# Reading a minibinder's interface, side chain by side chain

The starting design was a four-helix minibinder of 104 residues, modelled across a helical stretch and several loops of its target, the protein with UniProt accession Q56419.

Target sequence: MEGRTLEEVQEEVFKRHGVLVPKKELEDLAKALEEAGLLLTEKVEARLKEEEEKLKRERPMRLAGLSYPEGEREARAFLEAFRASYPGEGEEARVLLMPHLEPSRVPEVYGAALAALEKTPPPERIYLVGVAHRPLKEKAAALPVPFQTPFGPALPDLPALQALDALLPFELFNTPLAFREEHSLELPLFFLKGRFPEARVLPLLVARRSPELGEALKVVLRDFPGLLVLAVDLSHVGPRFGDTPLTRTLAEEARRRDLGFLERLAEGEPEAALAFLGANPTRIDGVEVVASLLPLLRERKGKVLAHRLDLEAPTLSAVGAGTLVL

Starting design: SMEEKIRELAEKLAKLAQELAELVAQGADPEEIEKKMEEFIRVVLELHELDKEKNNPEAEYWLEMTIELVWEFLDAFMEGNVEDAVELLMYIAEAAAFLAEALS

All structures and outcomes here were computed, and none was confirmed by experiment.

The binder's Val24, Phe77 and Val82 rested against a group of target leucines, Leu26, Leu29, Leu33 and Leu40. Its third helix ran along the target's loops, setting Trp62 and Met65 against Pro135 and pairing acidic side chains with the target's Arg134, Arg240 and Arg283.

A script chose each candidate's changes and applied them to the parent sequence, meaning the best design so far. Residues below are the binder's unless assigned to the target.

## Facing the target's loops

The first candidate was M37L/V44F/E64Q. Met37 and Val44, in helix 2, had no lasting contact with the target, while Glu64 in helix 3 formed a salt bridge with the target's Arg283. With these changes installed, the design was predicted to be a far inferior binder and was dropped. It could not be placed reliably on the target, so the contacts offered no explanation.

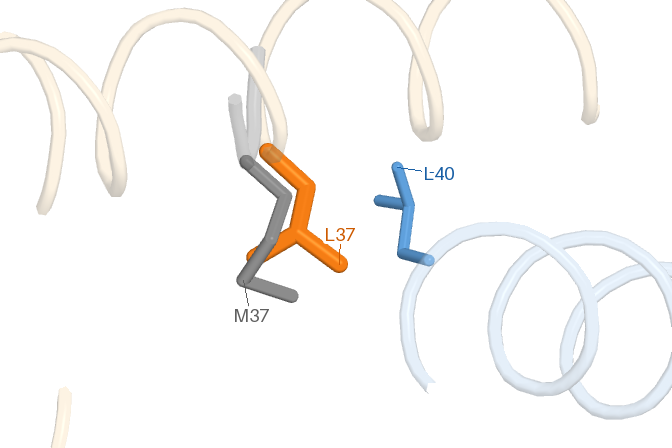
M37L near the target's Leu40, with the old binder overlaid on the new pose, the old side chain gray, the new one orange and the target residue blue. The close-ups each come from a single predicted structure, whose polar contacts are dashed; the text follows the consensus of the predictions, so the two can differ.

L69W/E94I changed Leu69 in helix 3, which lay against the target's Arg134, and Glu94 in helix 4, which met the target's Pro135. All told, this variant was predicted to bind much more weakly and was set aside. No dependable pose emerged. Tryptophan may have been too bulky beside that loop, but neither change was tested alone.

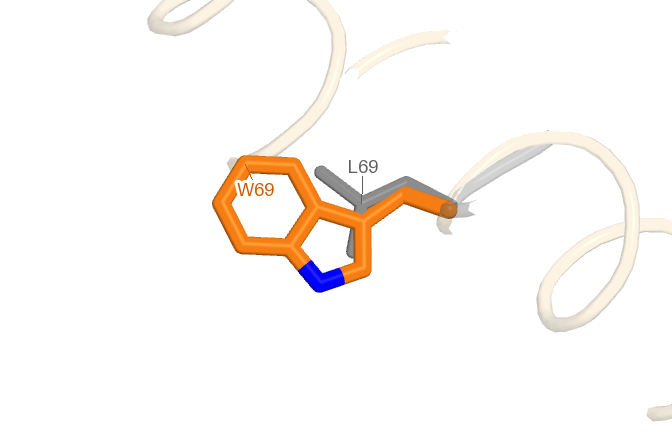
L69W, with the old binder overlaid on the new pose and no target residue near enough to draw.

In H48Y/D51T/K54M, only His48 in helix 2 had a regular partner, the target's Gly242; Asp51 and Lys54 sat in the following loop. With these changes, the binder was expected to hold the target far less avidly, and the starting design stayed. The pose was again too uncertain to reveal a cause.

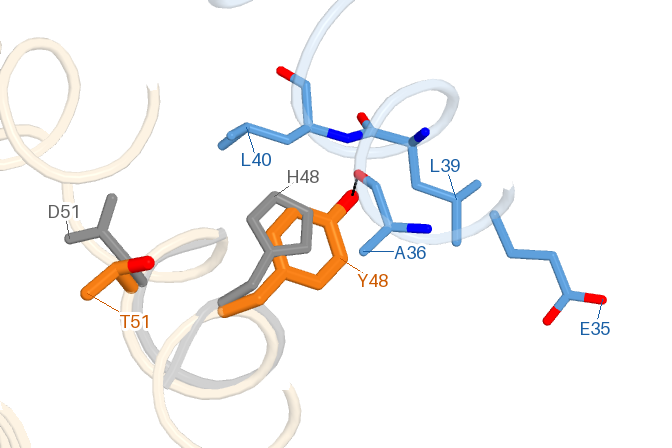
H48Y and D51T near the target's Glu35, Ala36, Leu39 and Leu40, with the old binder overlaid on the new pose.

## Around the rim

A25G/A28S/M78R/F98R was scattered across the binder. Ala25 in helix 1 rested on the target's Thr41. Ala28 in the next loop and Met78 in helix 3 grazed the target's Ala30 and Val21, respectively, and Phe98 in helix 4 had no consistent partner. Judged against the parent sequence, the set conferred improved predicted binding and was carried forward.

Arg98 hydrogen-bonded to the backbone of the target's Leu136, despite the nearby positive charge of the target's Arg208. Gly25 brushed the target's Leu38, Leu39 and Thr41, Arg78 just reached the target's Glu25, and Ser28 had no regular contact. The new hydrogen bond may have helped, as may a closer approach allowed by glycine, but the credit belonged to the set.

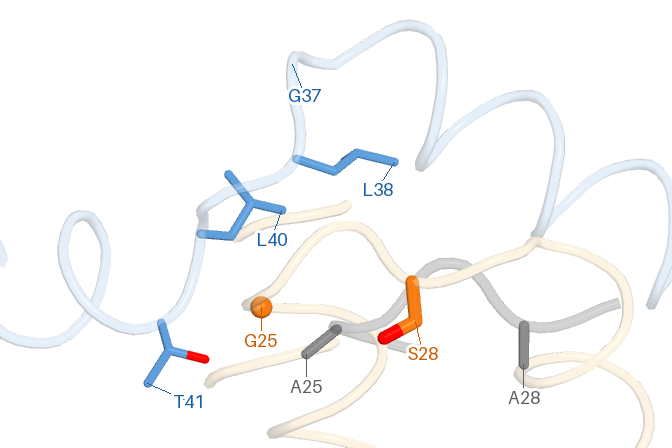
A25G and A28S with the target's Gly37, Leu38, Leu40 and Thr41.

## Helix 2 and its neighbours

V24A/H48Y/E64Q altered three contacts. Val24 in helix 1 lay against the target's Leu33 and Leu40, His48 touched the target's Gly242 and hydrogen-bonded to its backbone, and Glu64 paired with the target's Arg283. The variant probably bound about as strongly, according to the prediction, and was not kept.

Tyr48 reached the target's Val13, His17, Val19, Pro239 and Gly242, hydrogen-bonding to the Pro239 backbone. Ala24 kept only the target's Leu33, and Gln64 still touched its arginine partner without a salt bridge. Gains and losses may have cancelled.

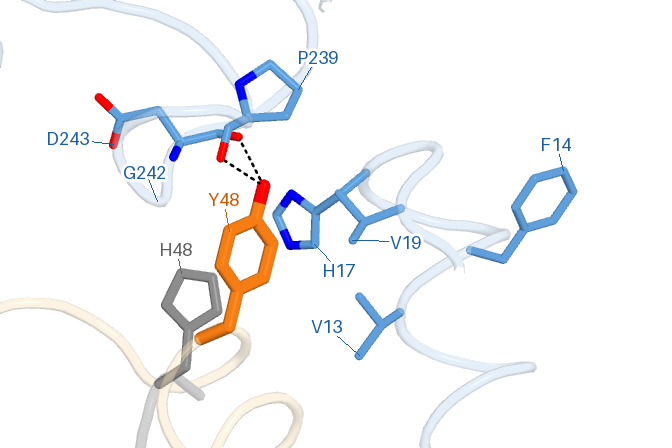
H48Y among the target's Val13, His17, Val19, Pro239 and Gly242.

Next came H48Y alone, replacing the histidine bonded to the target's Gly242 backbone. The modelled interface after this change was far less stable, so the parent sequence stood. Tyr48 hydrogen-bonded to the target's Pro239 backbone but did not pack against the target's Val13 or His17. The binder also moved, parting Val24 from the target's Leu33 and Glu58 from the target's Arg208. Accommodating the larger ring may have cost contacts elsewhere.

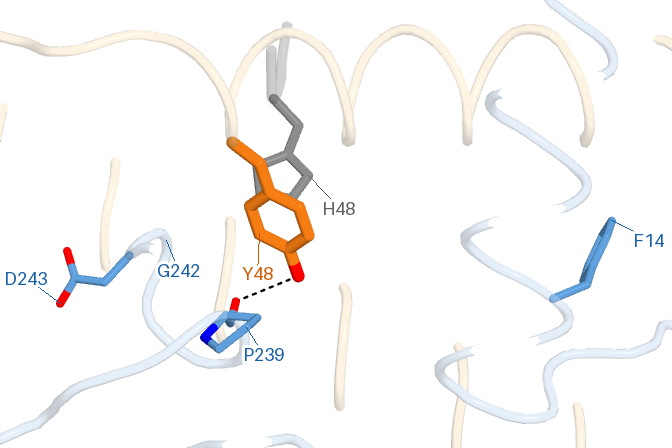
H48Y with the target's Phe14, Pro239, Gly242 and Asp243.

E34K/E64Q reversed the charge of Glu34 in helix 2, which sat near the target's similarly negative Glu27, and neutralized Glu64 opposite the target's Arg283. With both installed, the design was predicted to be a roughly equivalent binder and was not adopted. In a shifted pose, Lys34 leaned on the target's Leu26, and the target's Arg283 lost its salt bridges to binder positions 64 and 68. Any relief from repulsion may have been offset there.

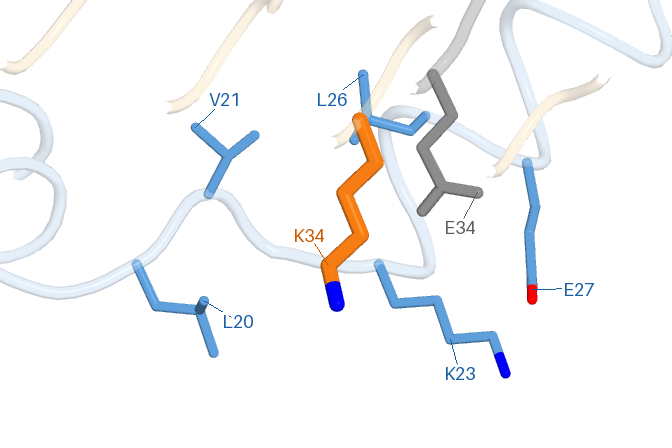
E34K with the target's Leu20, Val21, Lys23, Leu26 and Glu27.

V44F/H48Y/K52R changed His48 at the target's Gly242 along with Val44, which had no regular partner, and the loop residue Lys52, which skimmed the target's Gly242 and Pro281. All told, the variant was computed to bind much the same, leaving the parent sequence in place. Tyr48 met the target's Val13, His17 and Gly242 and bonded to its Pro239 backbone. Neither Phe44 nor Arg52 engaged the target, so their apparent help in accommodating tyrosine was presumably indirect.

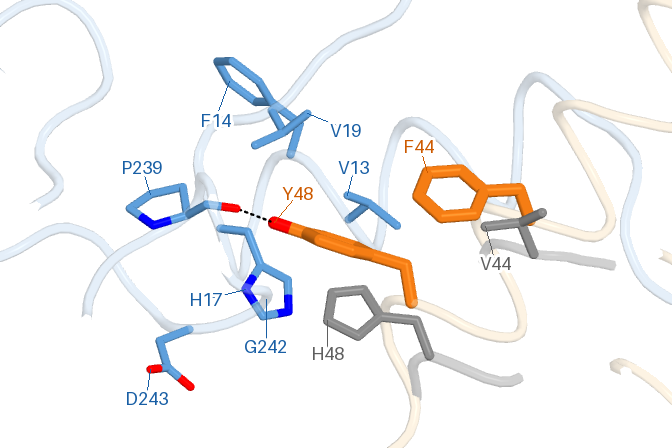
H48Y and V44F with target residues including Val13, His17, Pro239 and Gly242.

V24A/H48Y/S104D revisited Val24, against the target's Leu33 and Leu40, and His48, against the target's Gly242. It also changed the terminal Ser104, which made no lasting contact. With this set, the prediction suggested, the binder might well hold the target more avidly, and it became the parent sequence.

Tyr48 fitted among the target's Val13, His17, Val19, Pro239 and Gly242, with the same backbone hydrogen bond. Tyrosine can suit such a site by offering a broad ring tipped with a hydroxyl. Ala24 made only light contacts and Asp104 no steady ones, but Glu38 gained a salt bridge to the target's Lys23, and Arg42 settled on the target's Thr5 and Leu6. Since H48Y alone had fared badly, the combination probably seated helix 2 better.

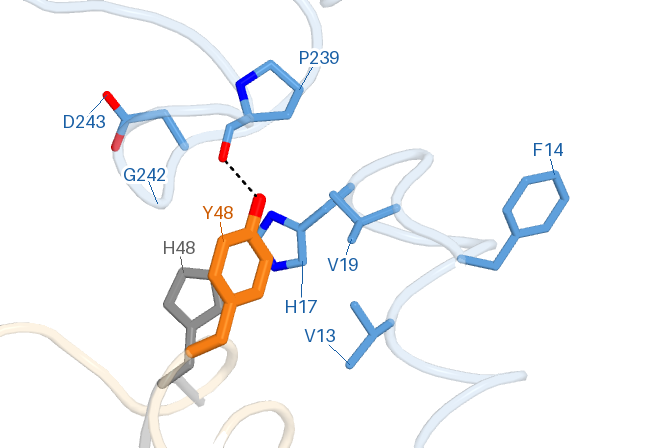
H48Y surrounded by the target's Val13, Phe14, His17, Val19, Pro239, Gly242 and Asp243.

## Along helices 2 and 4

E34K was then tried alone, at a glutamate that touched the target's Ala30 and lay near the target's Glu27. Judged against the parent sequence, it conferred no real change in predicted binding and was left behind. Lys34 only grazed those two residues. Glu46 gained a salt bridge to the target's Arg4 while Glu38 lost its bridge to the target's Lys23, perhaps an even trade.

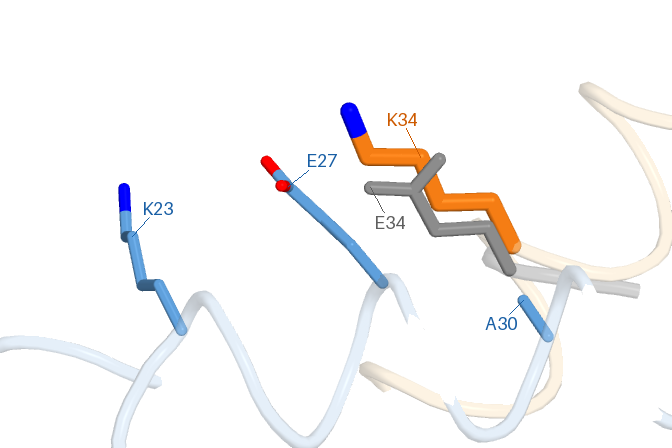
E34K beside the target's Lys23, Glu27 and Ala30.

A97E put a charge on helix 4, where Ala97 had no regular target contact. The variant was expected to bind about as strongly and was not retained. Glu97 found no partner either, which probably explained the indifference, although some contacts changed elsewhere.

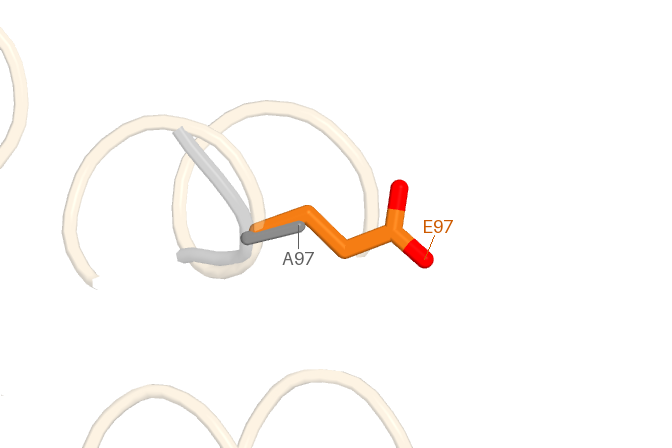
A97E, with no target residue close enough to be shown.

M37L/E60D changed Met37, which by now rested on the target's Leu29, and Glu60 in helix 3, which had no steady partner. The modelled interface afterwards was plausibly a little more stable, and both changes were carried forward. Leu37 contacted the target's Leu26, Leu29 and Ala30, while Asp60 stayed unengaged. Branched leucine may have fitted this hydrophobic patch better than flexible methionine. It was never tested alone, however, and had not rescued the first candidate, where its companions and parent sequence differed.

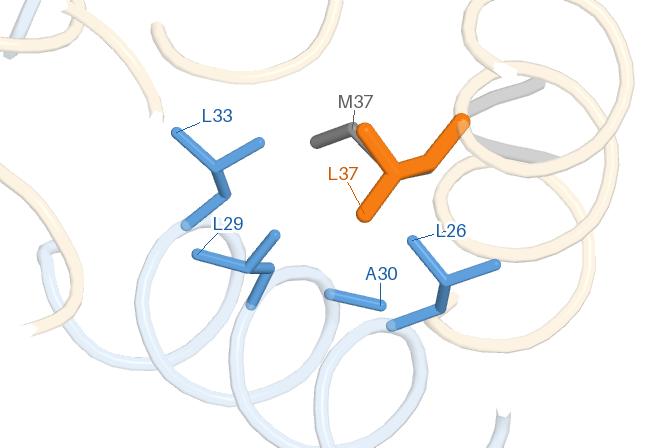
M37L with the target's Leu26, Leu29, Ala30 and Leu33.

R98M replaced the helix 4 arginine, which in this parent sequence lightly touched the target's Leu136 and Lys137. With methionine installed, the design was predicted to be an inferior binder, so Arg98 stayed. Met98 merely brushed the target's Arg208, and some distant hydrogen bonds rearranged. Like the original phenylalanine, methionine cannot donate the side-chain hydrogen bond that arginine had shown earlier. That suggested a preference for a polar group, though such faint contacts did not fully explain the loss.

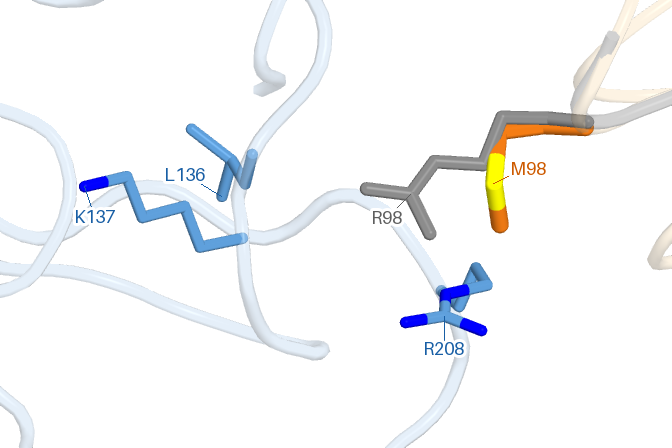
R98M near the target's Leu136, Lys137 and Arg208.

## Polar edges of the interface

Q26D/E31D/E64Q changed the loop residue Gln26, which skimmed the target's Leu38, the unengaged Glu31 in helix 2, and Glu64, salt-bridged to the target's Arg283. All told, the variant was predicted to bind about the same and was not taken up. Asp26 and Asp31 added no contacts. Gln64 hydrogen-bonded to the target's Arg283 and Thr282 backbone, which may have compensated for the missing charge pair.

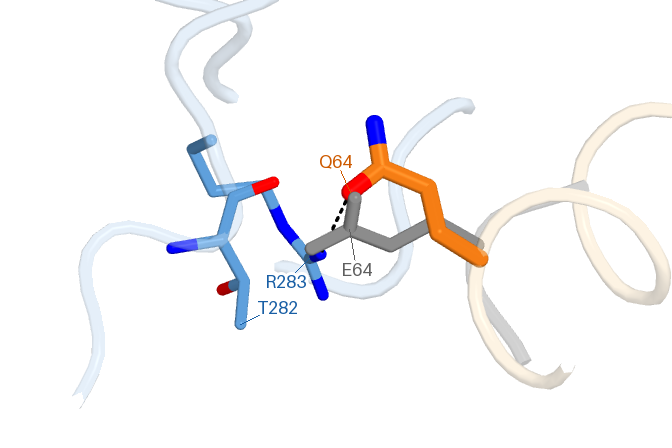
E64Q with the target's Thr282 and Arg283.

Q26D/E34K/K52R altered Gln26 beside the target's Leu38, Glu34 against the target's Glu27 and Ala30, and Lys52, now without a regular partner. With these changes, the modelled binder might well hold the target much as before, and the parent sequence was retained. Asp26 and Arg52 gained nothing. Lys34 formed a salt bridge with the target's Glu27 but also approached the target's Lys23, which lost its bridge to Glu38. One repulsion had apparently replaced another.

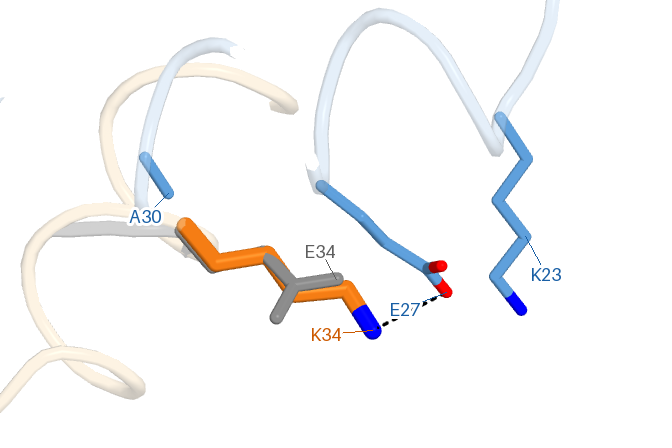
E34K with the target's Lys23, Glu27 and Ala30.

## What this target wants

The best design came from the M37L/E60D candidate and was predicted to bind far better than the start. Altogether it carried V24A/A25G/A28S/M37L/H48Y/E60D/M78R/F98R/S104D.

Final design: SMEEKIRELAEKLAKLAQELAELAGQGSDPEEIEKKLEEFIRVVLELYELDKEKNNPEADYWLEMTIELVWEFLDAFREGNVEDAVELLMYIAEAAARLAEALD

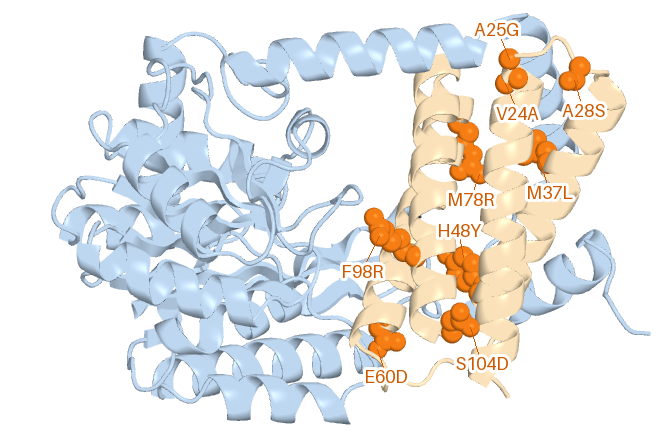
The whole final complex, with the target pale blue, the binder pale orange and side chains that differ from the start as orange spheres.

The predictions favored hydrophobic side chains against the target's helices: Ile33, Leu37, Ile41 and Phe77 along the target's Leu26 to Leu33 stretch, and Val86 and Met90 at the target's Val44. At the loops, the design retained Trp62, Met65, Leu69 and Tyr91 around the target's Arg134 and Pro135, and Trp71 at the target's Arg240. Acidic residues at binder positions 64, 68, 72, 75, 83 and 87 answered target arginines, although glutamine was tolerated at 64 in several combinations. Most of these positions were never varied, so their roles rested on modelled contacts.

The predictions also favored arginine over methionine at 98 and, within combinations, small residues at 24 and 25. Tyrosine at 48 was tolerated or favored only alongside certain other changes, in poses where it reached the target's Val13 and His17 as well as its Pro239 backbone. They argued against H48Y alone and against M37L/V44F/E64Q, L69W/E94I and H48Y/D51T/K54M as sets, and showed no benefit from reversing the charge at 34 or adding an acid at 97.